Target, a META domain-containing protein from a Gammaproteobacteria bacterium: MSGKHLHTTAALCAASWLVSSVAGAAPLQGSEWSPLRVIDDAVPETYGAFVRFMSKGRLAGHSGCNRLFAEYEAADGQIFVGPVAATRMYCDPALMAFEGAFASALEGARTYRRDGAALVLFDSDGQPILELRQNDWD

Starting antibody Fv, numbered sequentially along each chain: VH: QVQLQQSGPRLVRPSQTLSLTCAISGDSVSNSDVFWNWIRQSPSRGLEWLGYTYYYNFWYNDYAVSVKSRITVNPDTSRNQFTLQLNSVTPEDTALYYCARLNDDPYFDYWGQGTLVTVSS VL: QSALTQPASVSGSPGQSITISCTGTSSGVVLLNGLSWYQQHPDKAPKVLLYYASQRPSGVSSRFSGSKSGNTASLTISGLQAEDQADYHCSSLTRSVQTVFGGGTKLTVL

Predicted starting complex, target first:
């Protein structure tokens, strides 16, 4: 019974467990994230804000005040989020300020690092602009 | 299967209020993943979005600029329906009125059967 | 003032392919791939053909395909059939999550 010594699970290489040949950073598709920090400001969990990276480059979310929609592309630690559309509910000033900062951080993101249930987005200067935690992890 | 069933008068006099109801089966008016919309159609204007109601922790509304001063869209959770009120109608409000659900993709996946409303004296 | 612009009419013969365009301006259309296409036969409610510019819901024929390039989306109907004679509408969201419809295109099958 030949060929049964090792099963191949490497992403790009055909023959063996080649950790260094795994393509790209972990995908964002199918994951939902709550913001913990925007730039230097901590985000209250009570806002209930989130961003969800959906199939076909669809981004949906909520600022705690308004529903958000956008397009995104993400691969190999690179990310681009298109213009963010938002509903126009008026909430208190602190929440409105957060909403603006959250949408701007999404649109300004250029690279990302995902480390398990932790996600950080960085701007074009490499500065961290959005820190998030995965919602759907038990 | 989601179904939207419309009801309301088909003739309204100028200066009065147009009221239509959209009853929902197979979904909840408080479903937080969707928007409940009113859209109308006339030969001169084609399809025209009027406004929505939407639930996420609170009820939200938004309306097209062209009707914003005269329109109200109200949910009714006890009857699982939503209504359109358009005040101070003129003959320019004569149209075929639809209710429709906008999903998270987004697109309008379910439509009511339509109600032709004529505004005339 | 900005809207989605469609040709008022297009025509084609059975078996041919036709394309209907939908062009937005940057001021009137959120730059999303969330553009959708609807078919409407006389005296019927619109029915979705495509969403996210090119995706078909279950039950929609593969004869309907879509694309987007720059600020223009296109609906292509291949293998044109008599029952394709209908009105076609495009739709998208503004940056404030309001809905915009194109003016509609009447397709005549010759």
């Amino acid at each position: 019974m030949s060929g049964k010594h090792l099963h191949t699970t490497a992403a790009l290489c055909a023959a063996s467990w080649l950790v260094s040949s795994v393509a790209g950073a972990a995908p964002l598709q199918g994951s939902e994230w709550s913001p913990l920090r925007v730039i230097d400001d901590a985000v209250p969990e009570t806002y209930g804000a989130f961003v969800r990276f959906m199939s076909k480059g669809r981004l949906a979310g909520h600022s705690g005040c308004n529903r958000l929609f956008a397009e995104y592309e993400a691969a190999d630690g690179q990310i681009f989020v298109g213009p963010v559309a938002a509903t126009r509910m008026y909430c208190d000033p602190a929440l409105m300020a957060f909403e603006g900062a959250f949408a701007s951080a999404l649109e300004g993101a250029r690279t990302y690092r995902r480390d398990g249930a932790a996600l950080v987005l960085f701007d074009s200067d490499g500065q961290p602009i959005l820190e998030l935690r995965q919602n759907d992890w038990d | 299967q989601v179904q939207l069933q419309q009801s309301g008068p088909r003739l309204v006099r100028p200066s009065q209020t147009l009221s239509l109801t959209c009853a929902i089966s197979g979904d909840s008016v408080s479903n937080s993943d969707v928007f409940w919309n009113w859209i109308r159609q006339s030969p001169s204007r084609g399809l025209e979005w009027l406004g929505y109601t939407y639930y996420y922790n609170f009820w939200y509304n938004d309306y097209a600029v062209s009707v914003k001063s005269r329109i109200t869209v109200n949910p009714d959770t006890s009857r699982n329906q939503f209504t359109l009120q358009l005040n101070s109608v003129t003959p320019e409000d004569t149209a075929l009125y639809y209710c429709a659900r906008l999903n998270d993709d987004p697109y309008f996946d379910y439509w009511g059967q339509g109600t032709l409303v004529t505004v005339s004296s | 003032q900005s809207a989605l612009t469609q040709p008022a009419s297009v025509s084609g013969s059975p078996g041919q392919s036709i394309t209907i365009s939908c062009t937005g301006t940057s001021s009137g259309v959120v730059l999303l791939n969330g553009l959708s296409w609807y078919q409407q036969h006389p005296d019927k409610a619109p029915k979705v053909l495509l969403y996210y510019a090119s995706q078909r819901p279950s039950g929609v024929s593969s004869r309907f395909s879509g694309s987007k390039s720059g600020n223009t989306a296109s609906l292509t109907i291949s293998g044109l059939q008599a029952e394709d004679q209908a009105d076609y509408h495009c739709s998208s969201l503004t940056r404030s999550v309001q809905t915009v419809f194109g003016g509609g295109t009447k397709l005549t099958v010759l």

Every structure and binding outcome here comes from computation rather than experiment.

## Mutant 1: H:Y60 and L:N33

The replacements are Y to F at position 60 of the heavy chain (H:) and N to H at position 33 of the light chain (L:); target residues carry no prefix. H:Y60 rests against M89, and L:N33 makes a backbone hydrogen bond with E71. The predicted call is about the same binding, so the starting design remains the incumbent. H:F60 touches T87 and M89, while L:H33 meets A70 and E71 without the hydrogen bond.

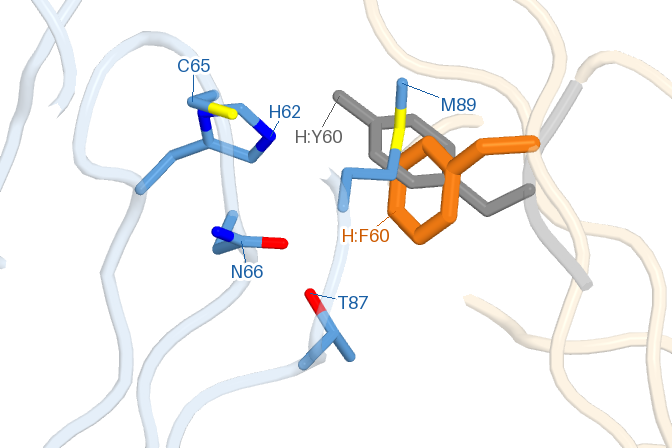
Y to F at H:60 with target H62, C65, N66, T87 and M89; the old side chain is gray, the new one orange and the target residues blue. Each close-up shows one of several predicted models, with close polar atoms joined by dashes; the text follows the consensus of the predictions, so the two can differ.

## Mutant 2: H:F35 and H:Y56

F to Y at position H:35 comes with Y to W at position H:56. H:F35, in CDR-H1, lies against R67, F69 and T87, and H:Y56, in CDR-H2, against H62. The pair leaves the modelled hold on the target far looser than the incumbent's. No reliable bound structure emerges. Both side chains grow, so crowding is possible, but neither can be singled out.

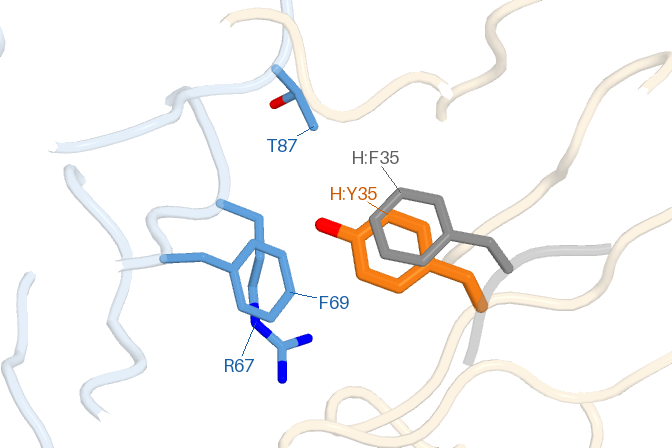
F to Y at H:35, with target R67, F69 and T87.

## Mutant 3: H:F35 and L:V30

F to G at position H:35 removes the ring facing R67, F69 and T87, and V to L at position L:30 alters a CDR-L1 residue with no lasting target contact. Scoring the pair suggests poorer predicted binding. The binder's placement is uncertain. Loss of the ring is the likelier cause, although it is not tested alone.

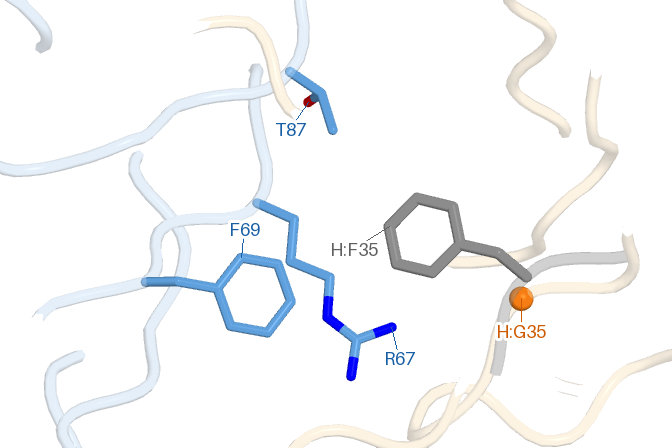
F to G at H:35, with target R67, F69 and T87.

## Mutant 4: H:F35 and H:Y54

F to L at position H:35 accompanies Y to W at position H:54. Both original rings touch R67, and H:F35 also reaches F69 and T87. According to the prediction, this mutant binds far worse than the incumbent. Its contacts cannot be assigned reliably. The surface around R67 may demand particular ring shapes, with either replacement spoiling the fit.

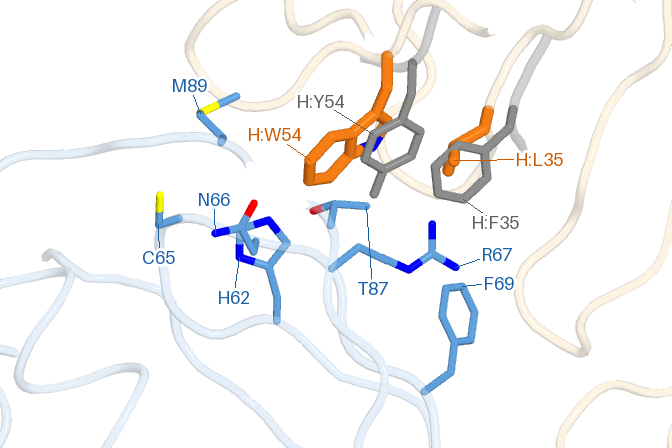
Y to W at H:54 and F to L at H:35, with target residues including H62, R67, F69 and T87.

## Mutant 5: H:Y60

Y to D at position H:60 changes the CDR-H2 residue lying against M89. The predicted call is greatly enhanced binding, and this mutant becomes the incumbent. H:D60 keeps the M89 contact and adds a hydrogen bond to T87. Phenylalanine also reaches T87 in mutant 1, without a net gain, so the benefit probably comes from a short polar side chain that can accept a hydrogen bond.

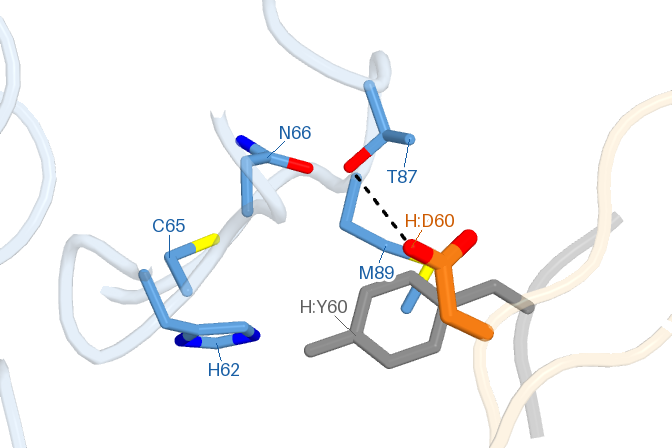
Y to D at H:60, with target H62, C65, N66, T87 and M89.

## Mutant 6: L:V97

V to M at position L:97 alters a CDR-L3 residue seated against F69, A85, A86 and T87. The replacement leaves the computed hold looser than the incumbent's. Methionine reaches the same residues, but the packing around F69 rearranges: H:F35 and L:L93 lose it, while H:P106, L:L31 and L:Y52 pick it up. The longer side chain seems to disturb a cluster that compact valine fits.

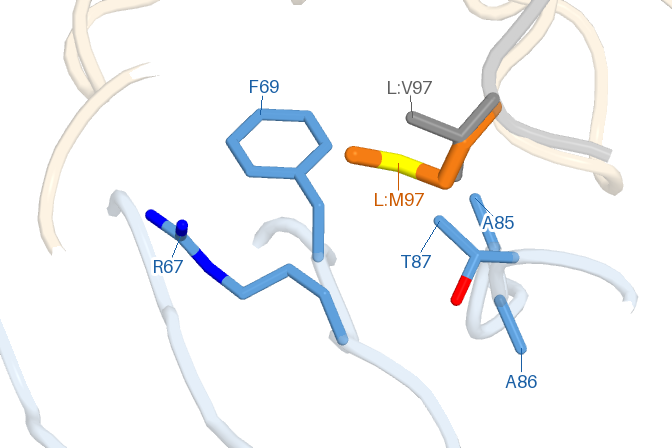
V to M at L:97, with target R67, F69, A85, A86 and T87.

## Mutant 7: H:F58 and L:N33

F to Y at position H:58 is paired with N to Y at position L:33. In the incumbent, H:F58 touches C65 and M89, and L:N33 hydrogen-bonds to E71. Scoring suggests essentially unchanged predicted binding, and the incumbent stays. H:Y58 retains only M89, and L:Y33 lies against A70 and E71. As with histidine at L:33, added ring contact may offset the missing hydrogen bond.

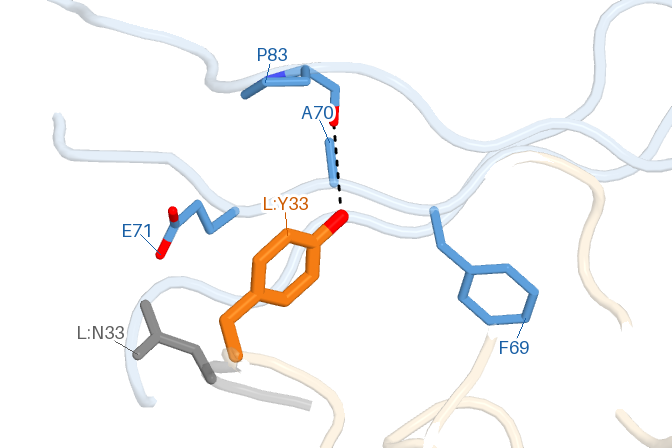
N to Y at L:33, with target F69, A70, E71 and P83.

## Mutant 8: L:T94

T to M at position L:94 changes a CDR-L3 residue that only grazes A85. According to the prediction, the mutant binds far worse than the incumbent. Methionine makes the same marginal contact, so the target contacts do not explain the loss.

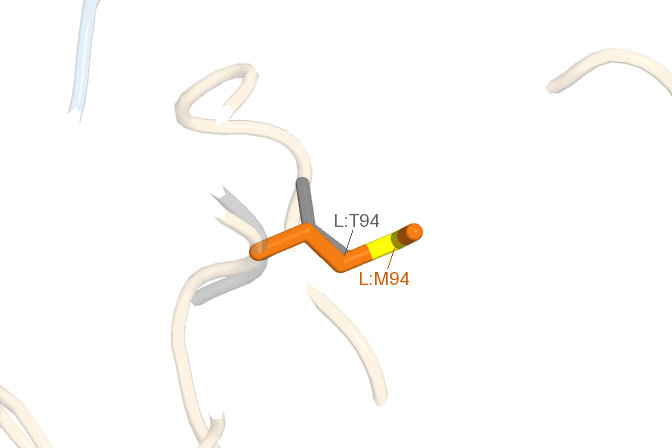
T to M at L:94, with no target residue near enough to draw.

## Mutant 9: H:Y54

Y to E at position H:54 puts an acid in place of the ring lying against R67. The predicted call is sharply reduced binding. H:E54 forms a salt bridge with R67, and L:Y52 gains a hydrogen bond to the A70 backbone. However, H:D60 loses its bond to T87, and L:L93 leaves F69. The ring probably supports the wider interface geometry in a way that a new charge pair cannot replace.

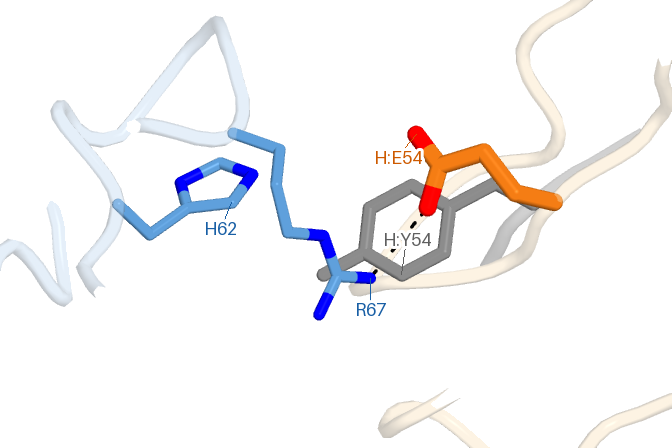
Y to E at H:54, with target H62 and R67.

## Mutant 10: H:Y52

Y to N at position H:52 alters a CDR-H2 residue in faint contact with T87. The replacement leaves the expected hold far looser than the incumbent's. The prediction settles on no dependable complex. So slight a contact explains little, though the tyrosine may brace neighbouring binder residues.

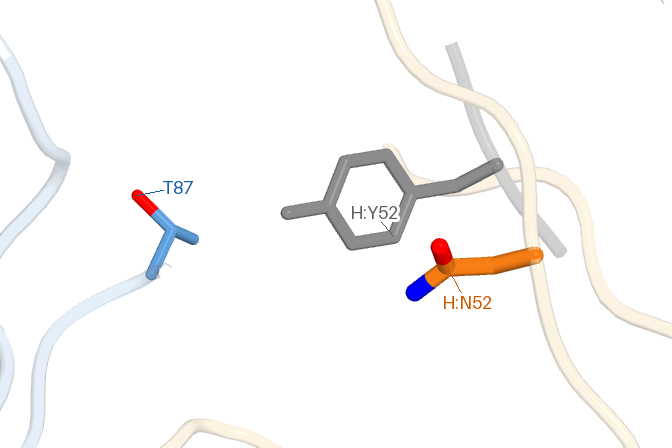
Y to N at H:52, with target T87.

## Mutant 11: H:D105

D to T at position H:105 changes the CDR-H3 residue that forms a salt bridge with target R58. Scoring it suggests poorer predicted binding. Threonine still hydrogen-bonds to R58, but a neutral hydroxyl apparently does not match the attraction between a carboxylate and arginine.

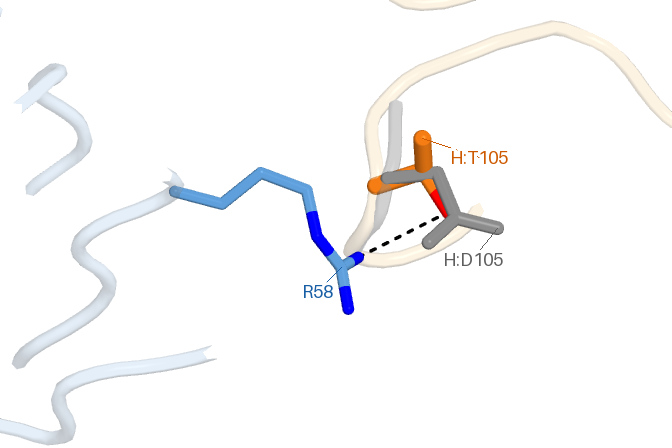
D to T at H:105, with target R58.

## Mutant 12: L:L93

L to D at position L:93 replaces a CDR-L3 side chain that touches F69. According to the prediction, this mutant binds far worse than the incumbent. Its bound arrangement is unresolved. A charge next to the F69 ring would probably shed water without finding a compensating partner, whereas leucine suits that nonpolar setting.

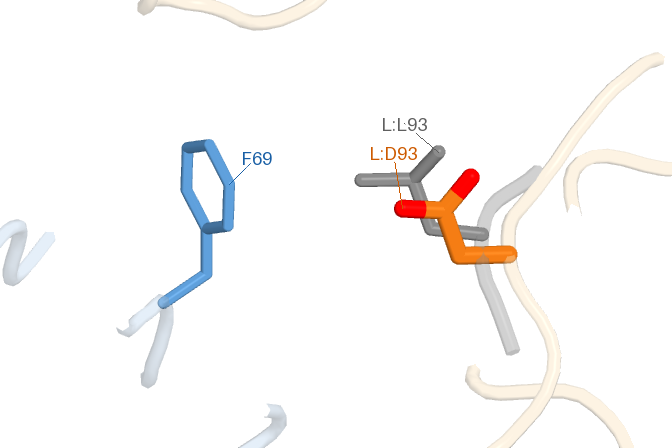
L to D at L:93, laid onto the incumbent's pose, with target F69.

## Mutant 13: H:N57 and H:D60

N to W at position H:57 comes with D to M at position H:60. H:N57 just brushes Y47, while H:D60 hydrogen-bonds to T87 and touches M89. The predicted call is greatly reduced binding. There is no trustworthy structure to inspect. Methionine cannot reproduce the aspartate's hydrogen bond, which plausibly contributes, but this pair alone cannot divide the blame.

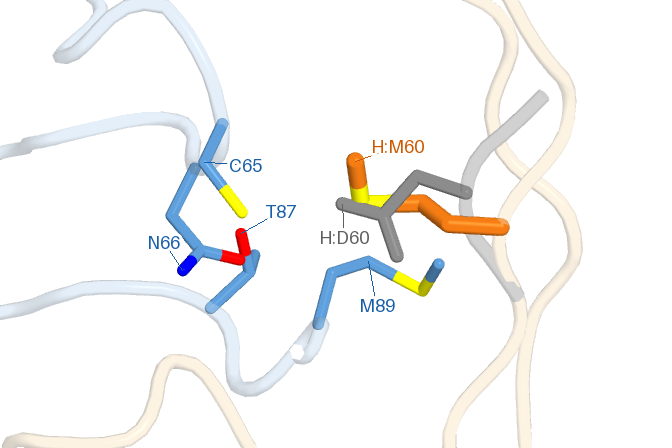
D to M at H:60, with target C65, N66, T87 and M89.

## Mutant 14: H:Y56 and L:Q55

The replacements are Y to N at position H:56 and Q to L at position L:55. H:Y56 hydrogen-bonds to the G48 backbone and rests against F50 and H62; L:Q55 touches K56. Together they leave the modelled hold far looser. H:N56 hydrogen-bonds to H62 but no longer reaches G48 or F50, while L:L55 keeps K56. Elsewhere, the shifts of mutant 9 recur, including loss of the H:D60 bond to T87. Shortening H:56 looks the likelier cause, though it is not isolated.

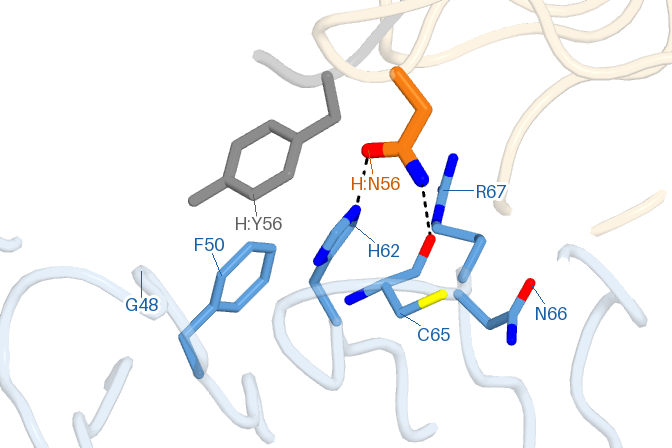
Y to N at H:56, with target residues including G48, F50 and H62.

## Mutant 15: H:N57

N to W at position H:57, the residue skimming Y47, now appears alone. Scoring it suggests poorer predicted binding than the incumbent's. Tryptophan spreads across T46, Y47 and G48, so more contact is no guarantee of improvement; its bulk may strain the loop. The loss is smaller than in mutant 13, which suggests that methionine at H:60 carries its own cost.

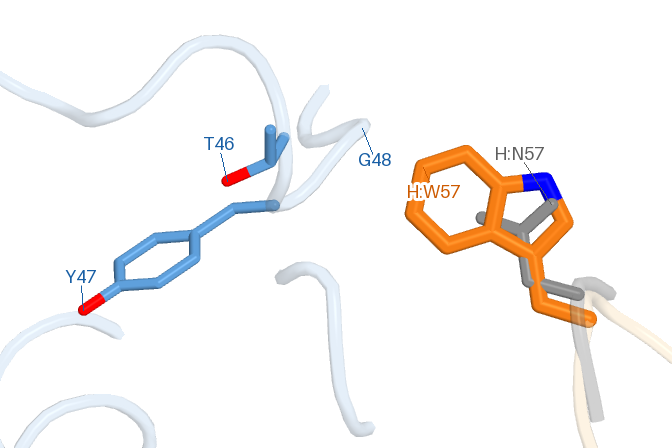
N to W at H:57, with target T46, Y47 and G48.

## Mutant 16: H:F58 and L:Y52

F to R at position H:58 is combined with Y to L at position L:52. H:F58 contacts C65 and M89, and L:Y52, in CDR-L2, contacts target R58 and E71. According to the prediction, the mutant binds better than the incumbent, and both replacements are carried forward. H:R58 keeps M89, while L:L52 lies against K56 and R58. Leucine may suit the aliphatic stems of those basic residues, but the contacts give no clear explanation, and neither replacement can take sole credit.

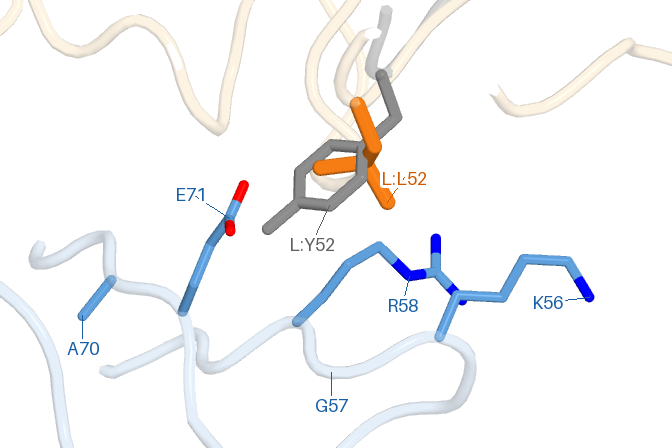
Y to L at L:52, with target K56, G57, R58, A70 and E71.

## Mutant 17: H:D33 and H:N103

D to Y at position H:33 accompanies N to Y at position H:103. H:D33, in CDR-H1, forms a salt bridge with R52, whereas H:N103, in CDR-H3, has no consistent target partner. The predicted call is reduced binding. H:Y33 touches R52 without the charge pairing, and H:Y103 still finds no partner. Elsewhere, L:K68 gains a salt bridge with E71 as L:N33 loses its packing there. Losing the acid beside R52 is a plausible cause, though it is not tested separately.

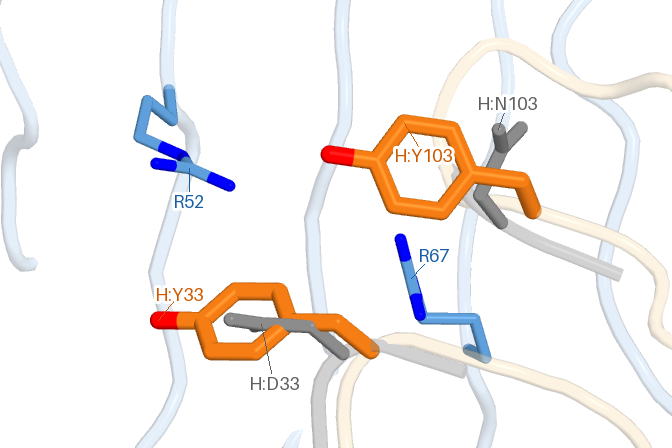
D to Y at H:33 and N to Y at H:103, with target R52 and R67.

## What the predictions favor

The best design is mutant 16, predicted to bind far better than the start. It carries Y to D at H:60, F to R at H:58 and Y to L at L:52.

Its sequence: VH: QVQLQQSGPRLVRPSQTLSLTCAISGDSVSNSDVFWNWIRQSPSRGLEWLGYTYYYNRWDNDYAVSVKSRITVNPDTSRNQFTLQLNSVTPEDTALYYCARLNDDPYFDYWGQGTLVTVSS VL: QSALTQPASVSGSPGQSITISCTGTSSGVVLLNGLSWYQQHPDKAPKVLLYLASQRPSGVSSRFSGSKSGNTASLTISGLQAEDQADYHCSSLTRSVQTVFGGGTKLTVL

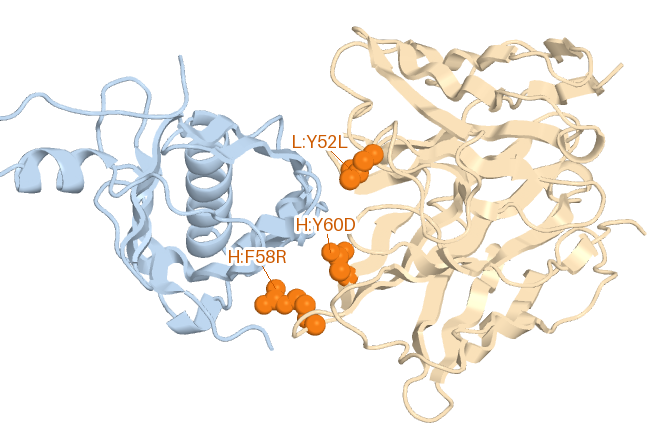
The whole final complex, with the target pale blue, the binder pale orange and the side chains that differ from the start as orange spheres.

The predictions favor a closely fitted nonpolar cluster around target F69, made of phenylalanine at H:35, leucine at L:93 and compact valine at L:97. Beside it they favor tyrosines, with H:Y54 against R67 and H:Y56 reaching G48, F50 and H62.

The target's arginines are met by acids: H:D33 pairs with R52, H:D104 with R52 and R67, H:D105 with R58, and H:D62 with R88, although only H:D105 is varied alone. The clearest single gain is aspartate at H:60, which hydrogen-bonds to T87. Arginine at H:58 and leucine at L:52 are favored as a pair, and L:33 appears tolerant of rings.

The predictions disfavor putting charge beside F69, neutralizing the acids, adding bulk at H:57 or L:97, and trading the CDR-H2 tyrosines at H:52, H:54 and H:56 for smaller polar residues, even when a salt bridge results. They also favor keeping threonine at L:94, despite how little of the target it touches.